# Designing a nanobody against tRNA 2-thiouridine synthesizing protein C

This site on tRNA 2-thiouridine synthesizing protein C from Marinagarivorans poses a mixed chemical problem. Its helices expose hydrophobic side chains alongside charged ones, while a nearby loop offers aspartates and backbone groups. A binder has to cover the oily surface without leaving polar groups buried and unpaired. All structures and binding effects here come from computation, not measurement.

Target sequence: MQPCDLLFIFRHSPYGSSLGREGLEAALAAGAFEQNMAILFLDDGVFQLISNQAAEAIQRKSHQKMSAALPLFGIDTLYAASDSLKARNLDADATTLDVQLLSTDEIRTLMNSAKTVLSF

Starting nanobody: QVQLQESGGGLVQAGDSLRLSCAASGRTSSIVAMGWFRQAPGKEREFVAGILVDTGGAHYADFVKGRFTISRDNVKNTVYLQMNSLKPEDTAVYYCAADTLTENSRSPKAKIYWGQGTQVTVSS

Co-folded model of the target and the binder:
């Protein structure tokens, strides 16, 4: 786990609201200005890392394609809360993005060391 | 599954322009974004510019914004980097990258494919 200047925390599912999309667009825009940023997927935000292939709506494919582009845009420090995945019975090996799993203590350290934290 | 071929690099003088091209072949339907990275001697590879396939949205690293423009030809699966007002600091190997997402897997995974790089040298 690396300290960062700007930490985005994604807390919401890609379903049922625009917060996931707004967070992704904000992170992509911020990536143009901040070389030392990271994204943490926490709580329901871990659903943004999981593909649902059955009856997939076009909107879900668009969100999934946009999030898959994060590493290409230089946003490759990606974390996920281990406890959030476990609580939701989600397989950490099946995530669409390569993420580093963090414990609750590591998340606390990350949040405390970041200069700026934005939550979505 | 995706192959990338860069071209257009070379030796130029400060203030000159150069246009890089990158052609993608193979399973190009899986590409969700294309872009450019660069690596100067003794430095880590760094993001330069990227473009989303579905929206055409382009994003630039802060150090090149305003001087470089990324564009894409959807028919040819080719991305371009127009580099204007080049500086000696822009000297690097420039790598094309394509970010893919496999649609027919039970666990689709994002993966980046890289070109072999093209040298850009800017002399003062």
């Amino acid at each position: 786990m690396q300290p960062c200047d700007l930490l985005f925390i994604f807390r919401h599912s890609p379903y049922g609201s625009s917060l996931g999309r707004e967070g992704l667009e904000a992170a992509l825009a911020a990536g143009a200005f901040e070389q030392n940023m990271a994204i943490l997927f926490l709580d329901d935000g871990v659903f943004q890392l999981i593909s649902n292939q059955a009856a997939e709506a076009i909107q879900r494919k668009s969100h999934q394609k946009m999030s898959a582009a994060l590493p290409l845009f230089g946003i490759d420090t990606l974390y996920a809360a281990s406890d959030s995945l476990k609580a939701r019975n989600l397989d950490a090996d099946a995530t669409t993005l390569d993420v580093q799993l963090l414990s609750t203590d590591e998340i606390r350290t990350l949040m405390n060391s970041a200069k700026t934290v934005l939550s979505f | 599954q995706v192959q990338l071929q860069e071209s257009g690099g070379g030796l130029v003088q400060a203030g000159d322009s150069l246009r890089l091209s990158c052609a993608a072949s193979g399973r190009t339907s899986s590409i969700v974004a294309m872009g450019w990275f660069r690596q100067a001697p003794g430095k880590e590879r760094e993001f330069v510019a990227g473009i989303l396939v579905d929206t055409g949205g382009a994003h630039y690293a802060d150090f090149v914004k305003g001087r470089f423009t990324i564009s894409r030809d959807n028919v040819k699966n080719t991305v371009y980097l127009q580099m204007n007002s080049l500086k000696p600091e822009d000297t690097a190997v420039y790598y094309c990258a394509a970010d893919t997402l496999t649609e027919n897997s039970r666990s689709p995974k994002a993966k980046i494919y890289w070109g072999q790089g093209t040298q850009v040298t800017v002399s003062s």

Numbering is sequential along each chain, without an antibody scheme. Initially, the binder's framework residues Phe37 and Phe47 meet the target's Leu72–Phe73 patch, binder Asp54 and Glu103 pair with target Lys65, and CDR3 follows the target loop around Thr96. Each mutant is compared with the parent sequence, meaning the best design so far.

1. Swapping glycine 50 to leucine in CDR2 makes predicted binding far weaker. The glycine only grazes target Phe73, and the mutant cannot be placed reliably on the target. There may be too little room for leucine.

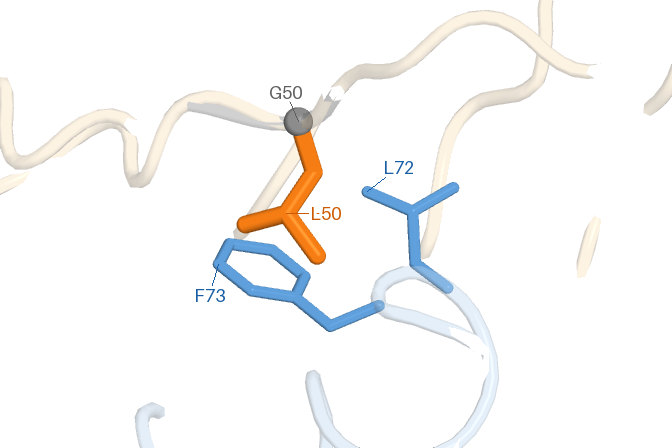
Glycine 50 (gray) to leucine (orange), overlaid on the parent pose beside target Leu72 and Phe73 (blue). Here and below, any dashes link polar atoms that lie close in one sampled model; the text follows the consensus of the predictions, so the two can differ.

2. The mutant combining glycine 50 to methionine, glutamate 103 to histidine and isoleucine 112 to leucine ranks far worse. No dependable complex emerges. In the parent's CDR3, Glu103 pairs with target Lys65 and Ile112 rests on target Pro71, so disturbing either could matter, as could crowding at position 50.

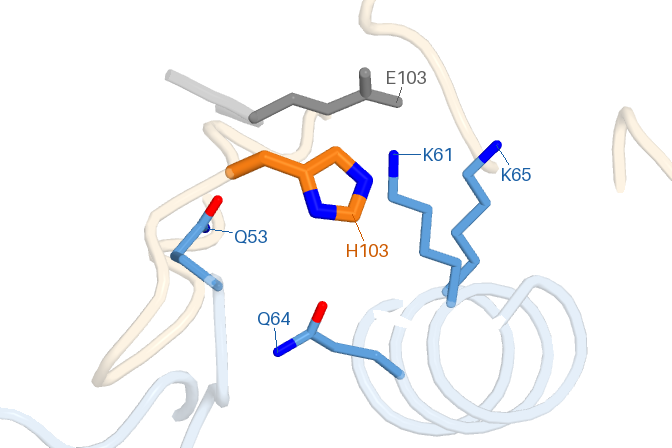
Glutamate 103 to histidine, overlaid on the parent pose near target Gln64 and Lys65.

3. Changing aspartate 54 to glutamate in CDR2 leaves predicted binding about the same, and the parent stays. The longer acid trades a salt bridge with target Lys65 for contact with target Ser62. New packing by binder Val32 and His59 may offset the loss.

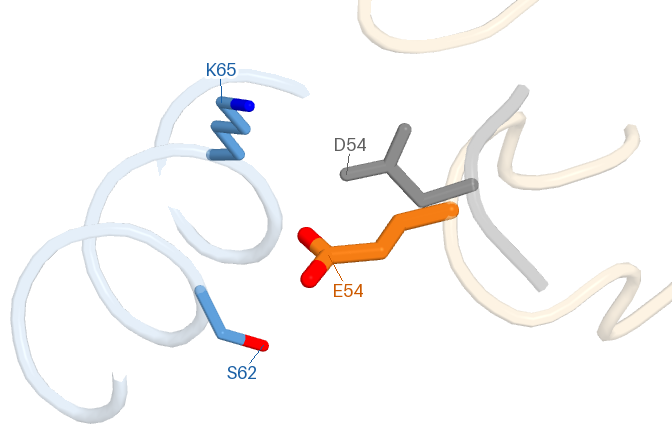
Aspartate 54 to glutamate, with target Ser62 and Lys65.

4. Glycine 35 to methionine in CDR1 is strongly disfavored by the calculation. The glycine lies just within reach of target Leu72, and the mutant has no convincing binding mode. A long side chain probably does not fit here.

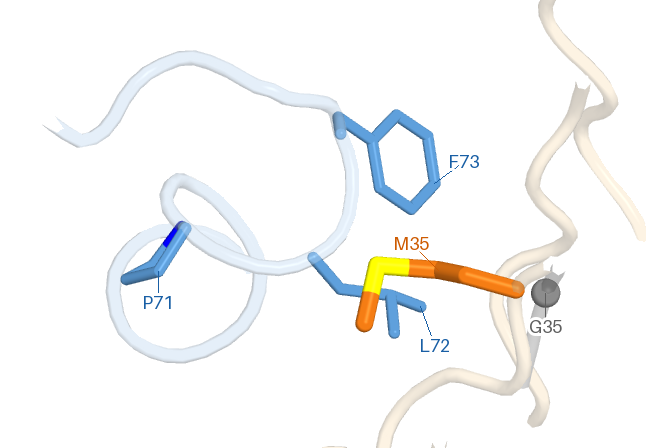
Glycine 35 to methionine, overlaid on the parent pose near target Pro71, Leu72 and Phe73.

5. With leucine 52 to phenylalanine and aspartate 99 to alanine, the mutant is predicted to bind better and becomes the parent sequence. In CDR2, Leu52 meets only target Phe73, whereas the ring also reaches target Leu28, Met66 and Ala69. In CDR3, Ala99 keeps target Leu72 and adds Ala69. Broader hydrophobic coverage and removal of a charge from an oily surface could both help.

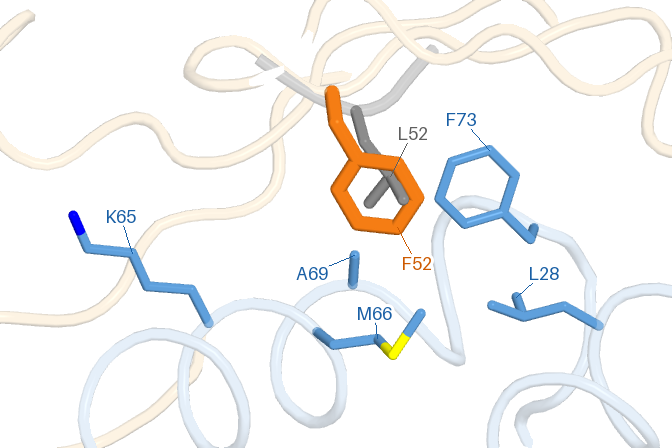
Leucine 52 to phenylalanine, with target Leu28, Met66, Ala69 and Phe73.

6. Valine 32 to glutamate, alanine 98 to glutamine and arginine 106 to phenylalanine together rank far worse. Binder position 32 still lies against target Lys65, position 98 still skims target Leu72, and the new phenylalanine hardly reaches target Gln53. These contacts do not explain the drop.

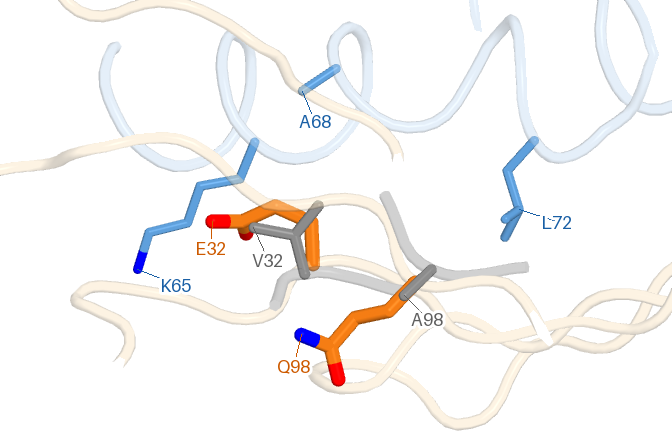
Valine 32 to glutamate and alanine 98 to glutamine, with target Lys65 and Leu72.

7. The isoleucine 112 to methionine mutant is expected to be a stronger binder and is carried forward. Both side chains cover target Pro71 and Leu72, but binder Ala33 now reaches target Leu72, and binder Phe47 reaches target Gly74. Flexible, unbranched methionine may let the surfaces settle closer.

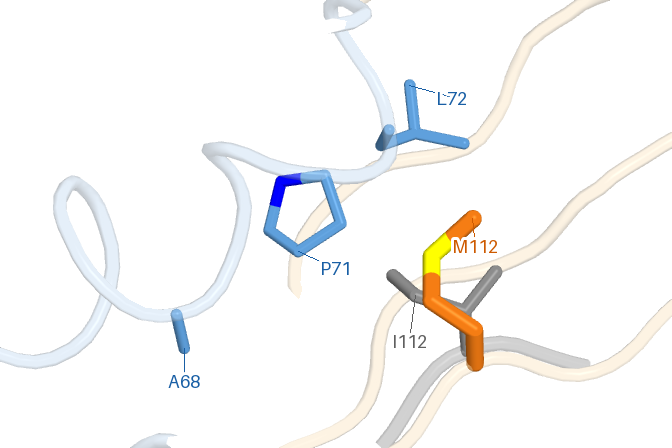
Isoleucine 112 to methionine, with target Pro71 and Leu72.

8. After swapping isoleucine 51 to proline, phenylalanine 52 to leucine and serine 107 to asparagine, predicted binding is far weaker. Position 52 loses its hydrophobic contacts, and binder Asp62 loses its backbone hydrogen bond to target Ala32. Proline may distort the CDR2 strand, compounding the loss of the ring.

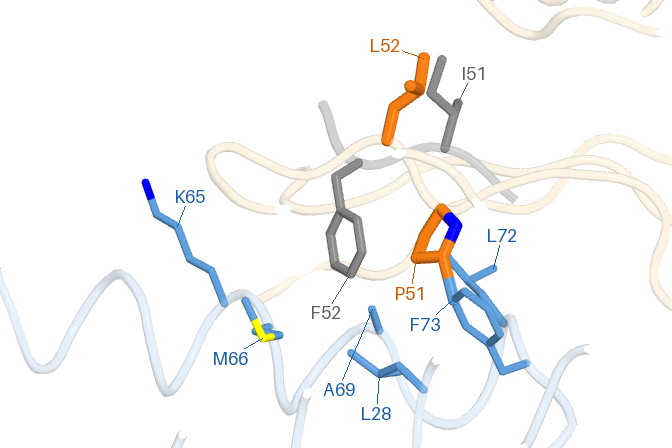
Phenylalanine 52 to leucine and isoleucine 51 to proline, with target Leu28, Met66 and Phe73.

9. Glycine 50 to isoleucine, histidine 59 to isoleucine and serine 105 to histidine give a mutant predicted to bind far worse. Its placement is uncertain. Crowding at position 50 is again plausible, though the parent's His59 contacts with target Leu28 and Phe73 are also at stake.

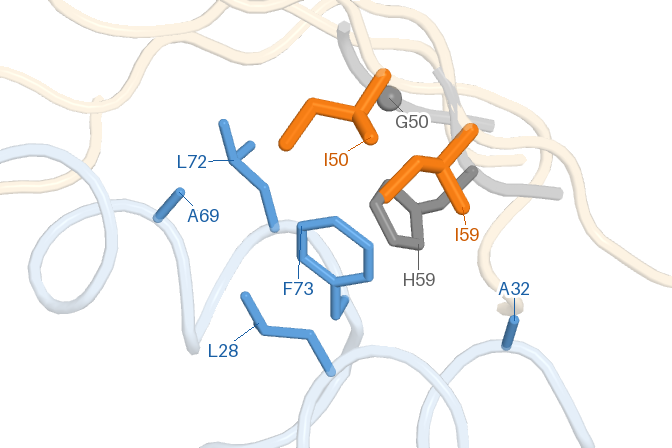
Glycine 50 and histidine 59 each to isoleucine, with target Leu28, Leu72 and Phe73.

10. Combining isoleucine 51 to leucine, phenylalanine 52 to tyrosine and methionine 112 to tyrosine is disfavored by the calculation. Both tyrosines keep their predecessors' packing, and Tyr112 adds a hydrogen bond to the backbone of target Ala68. However, binder Ala33 leaves target Leu72 and Phe73, suggesting that the added bulk shifts the fit.

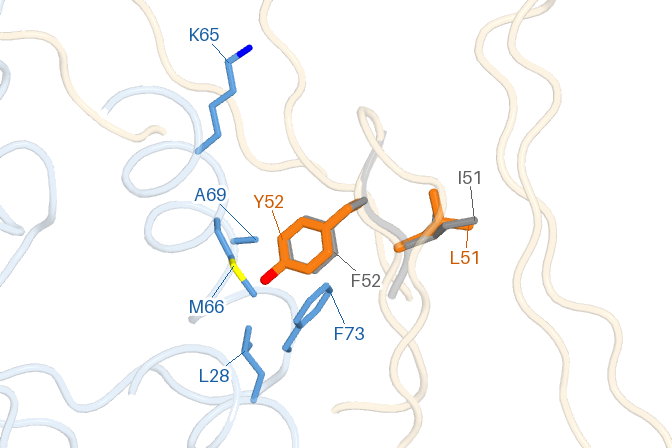
Phenylalanine 52 to tyrosine and isoleucine 51 to leucine, with target Leu28, Met66 and Phe73.

11. Glycine 50 to alanine ranks worse. The new methyl touches target Leu72 and Phe73, but binder Ala33 loses both, and binder Phe47 loses target Gly74. Even this small addition appears to wedge neighboring residues away from the target.

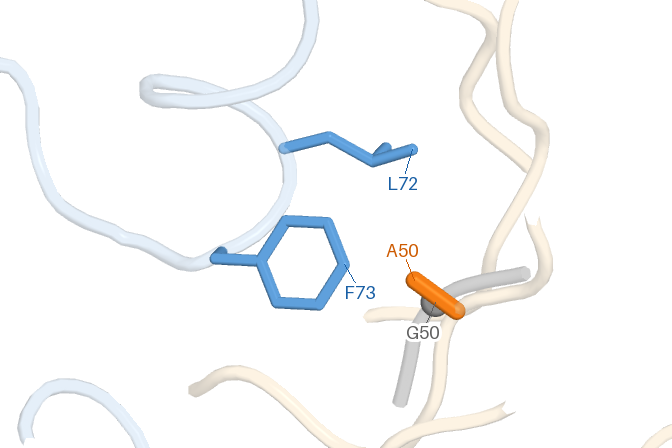
Glycine 50 to alanine, with target Leu72 and Phe73.

12. With serine 29 to aspartate, glutamate 103 to arginine and proline 108 to leucine, predicted binding is stronger, and this becomes the parent sequence. The charge reversal moves position 103's salt bridge from target Lys65 to target Glu56. Leu108 keeps proline's contact with target Ser51, adds a backbone hydrogen bond to it and leans on Glu56. Asp29 makes no lasting contact, so the CDR3 swaps are the likelier contributors.

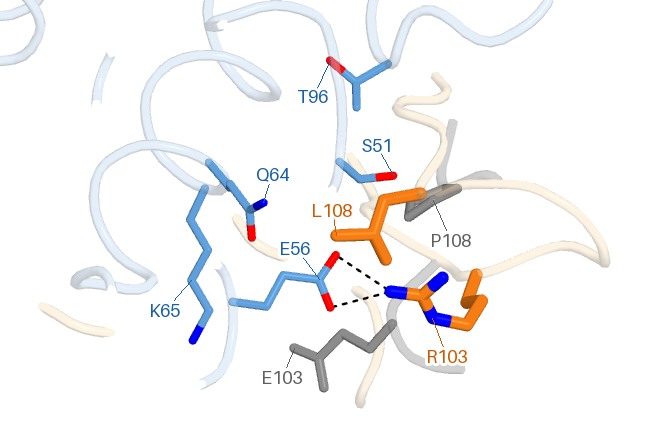
Proline 108 to leucine and glutamate 103 to arginine, with target Ser51, Glu56 and Lys65.

13. A mutant carrying valine 32 to threonine, aspartate 54 to tyrosine and methionine 112 to glycine is expected to be a far weaker binder. It yields no trustworthy complex. Glycine removes the side chain covering target Pro71 and Leu72, a plausible cost, but the other swaps, beside target Lys65, may contribute.

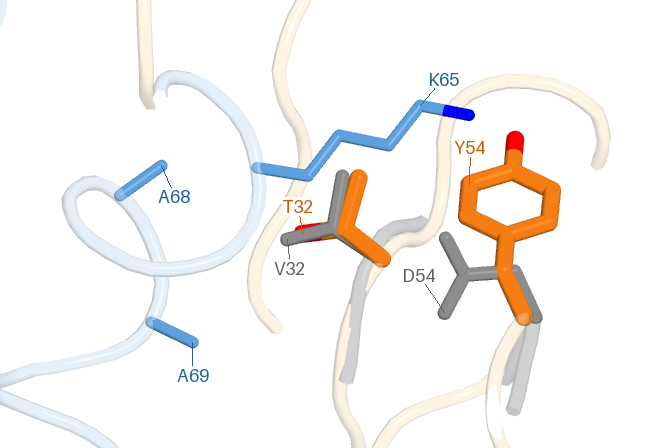
Valine 32 to threonine and aspartate 54 to tyrosine, overlaid on the parent pose near target Lys65.

14. Phenylalanine 52 to aspartate, arginine 103 to asparagine and leucine 108 to phenylalanine rank far worse as a set. Asp52 retains only a glancing contact with target Phe73, Asn103 loses the salt bridge to target Glu56, and Phe108 trades Glu56 for target Lys61. A charge facing the hydrophobic patch is probably costly.

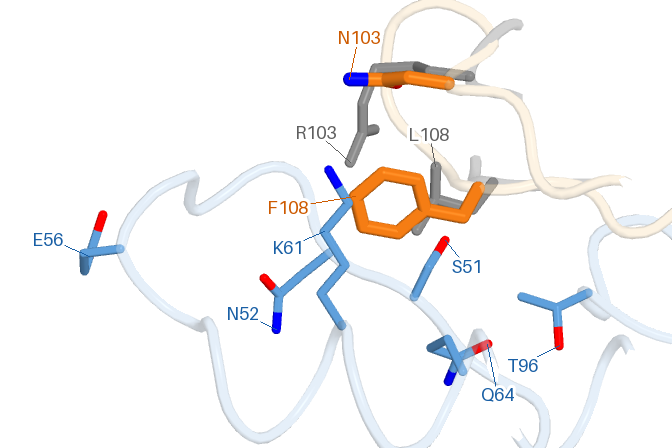
Leucine 108 to phenylalanine and arginine 103 to asparagine, with target Ser51, Glu56 and Lys61.

15. Histidine 59 to leucine with leucine 108 to glutamine ranks about level, so the parent stays. Leu59 covers target Leu28 and Phe73 as histidine does. Gln108 loses contact with target Glu56 but keeps the backbone hydrogen bond to target Ser51, suggesting some freedom at both positions.

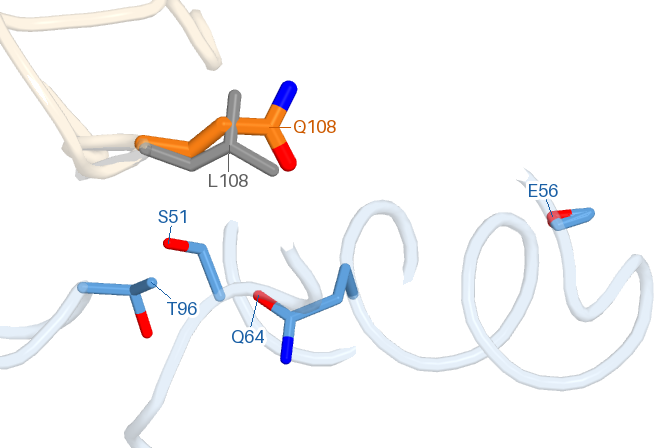
Leucine 108 to glutamine, with target Ser51 and Glu56.

16. Swapping leucine 101 to glycine and arginine 103 to lysine is heavily disfavored by the calculation, and the binding mode is unresolved. The parent's Leu101 lies across target Gln64, Lys65 and Ala68. Since lysine preserves the positive charge, lost packing and a looser CDR3 are the more likely causes.

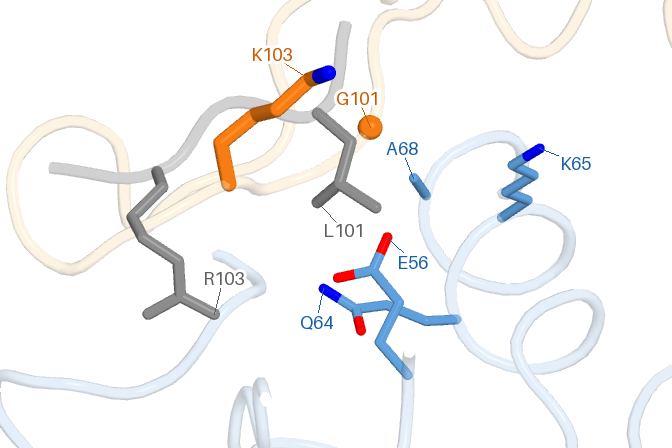
Leucine 101 to glycine and arginine 103 to lysine, with target Glu56, Gln64 and Ala68.

17. The mutant with valine 53 to tryptophan, aspartate 54 to glutamate and serine 107 to tyrosine is predicted to bind better and is kept. Glu54 forms a salt bridge with target Lys65, which the parent's aspartate only brushes. Position 107's hydrogen bond moves from the backbone of target Ala94 to that of Asp93, while binder Lys109 leaves both to pair with target Asp98. Trp53 has no stable contact. Glu54 alone is neutral in an earlier background, so no single swap can take the credit.

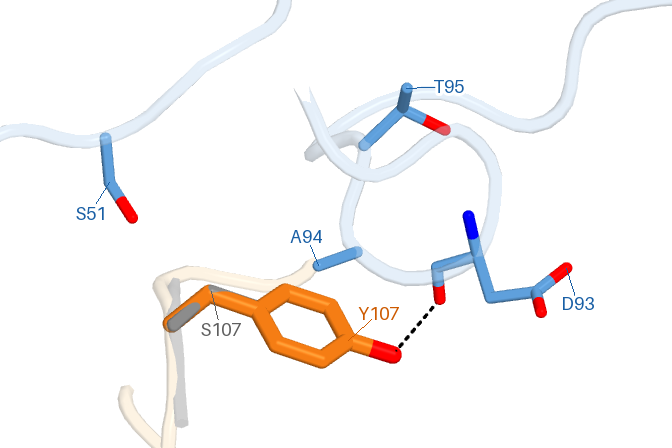
Serine 107 to tyrosine, with target Asp93 and Ala94.

Mutant 17 is the best design overall. It ranks far better than the start, and its interface is predicted with confidence.

Final sequence: QVQLQESGGGLVQAGDSLRLSCAASGRTDSIVAMGWFRQAPGKEREFVAGIFWETGGAHYADFVKGRFTISRDNVKNTVYLQMNSLKPEDTAVYYCAAATLTRNSRYLKAKMYWGQGTQVTVSS

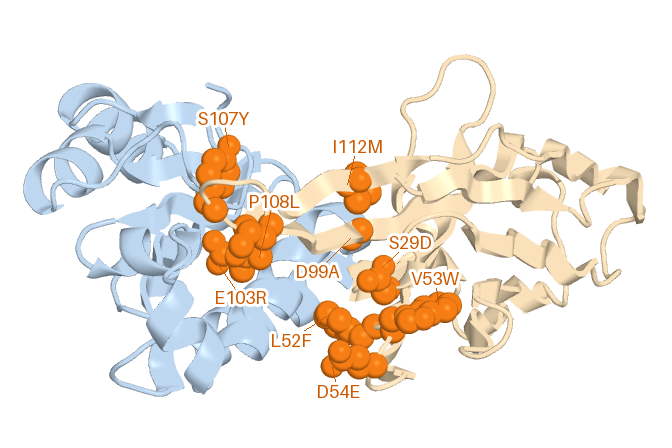
The final complex, with the target pale blue, the binder pale orange and side chains that differ from the start as orange spheres.

The predictions favor close hydrophobic coverage of target Leu72, Phe73 and their neighbors. The binder supplies this through framework Phe37 and Phe47, phenylalanine at 52, small alanines at 33 and 99, leucine at 101 and flexible methionine at 112.

Around that core, the favored design matches charges: binder Glu54 with target Lys65, binder Arg103 with target Glu56, and binder Arg106 and Lys109 with target Asp91 and Asp98. Binder positions 62, 107, 108 and 110 add hydrogen bonds involving backbone groups. Most of these preferences rest on combined swaps or modelled contacts alone.

The calculations disfavor enlarging binder Gly50, even to alanine, and placing bulk at Gly35. Mutants that strip hydrophobic bulk from 52, 101 or 112 also rank far worse, though always alongside other swaps. At this site, an added contact seems a poor trade when it pushes the binder's other residues off the hydrophobic patch.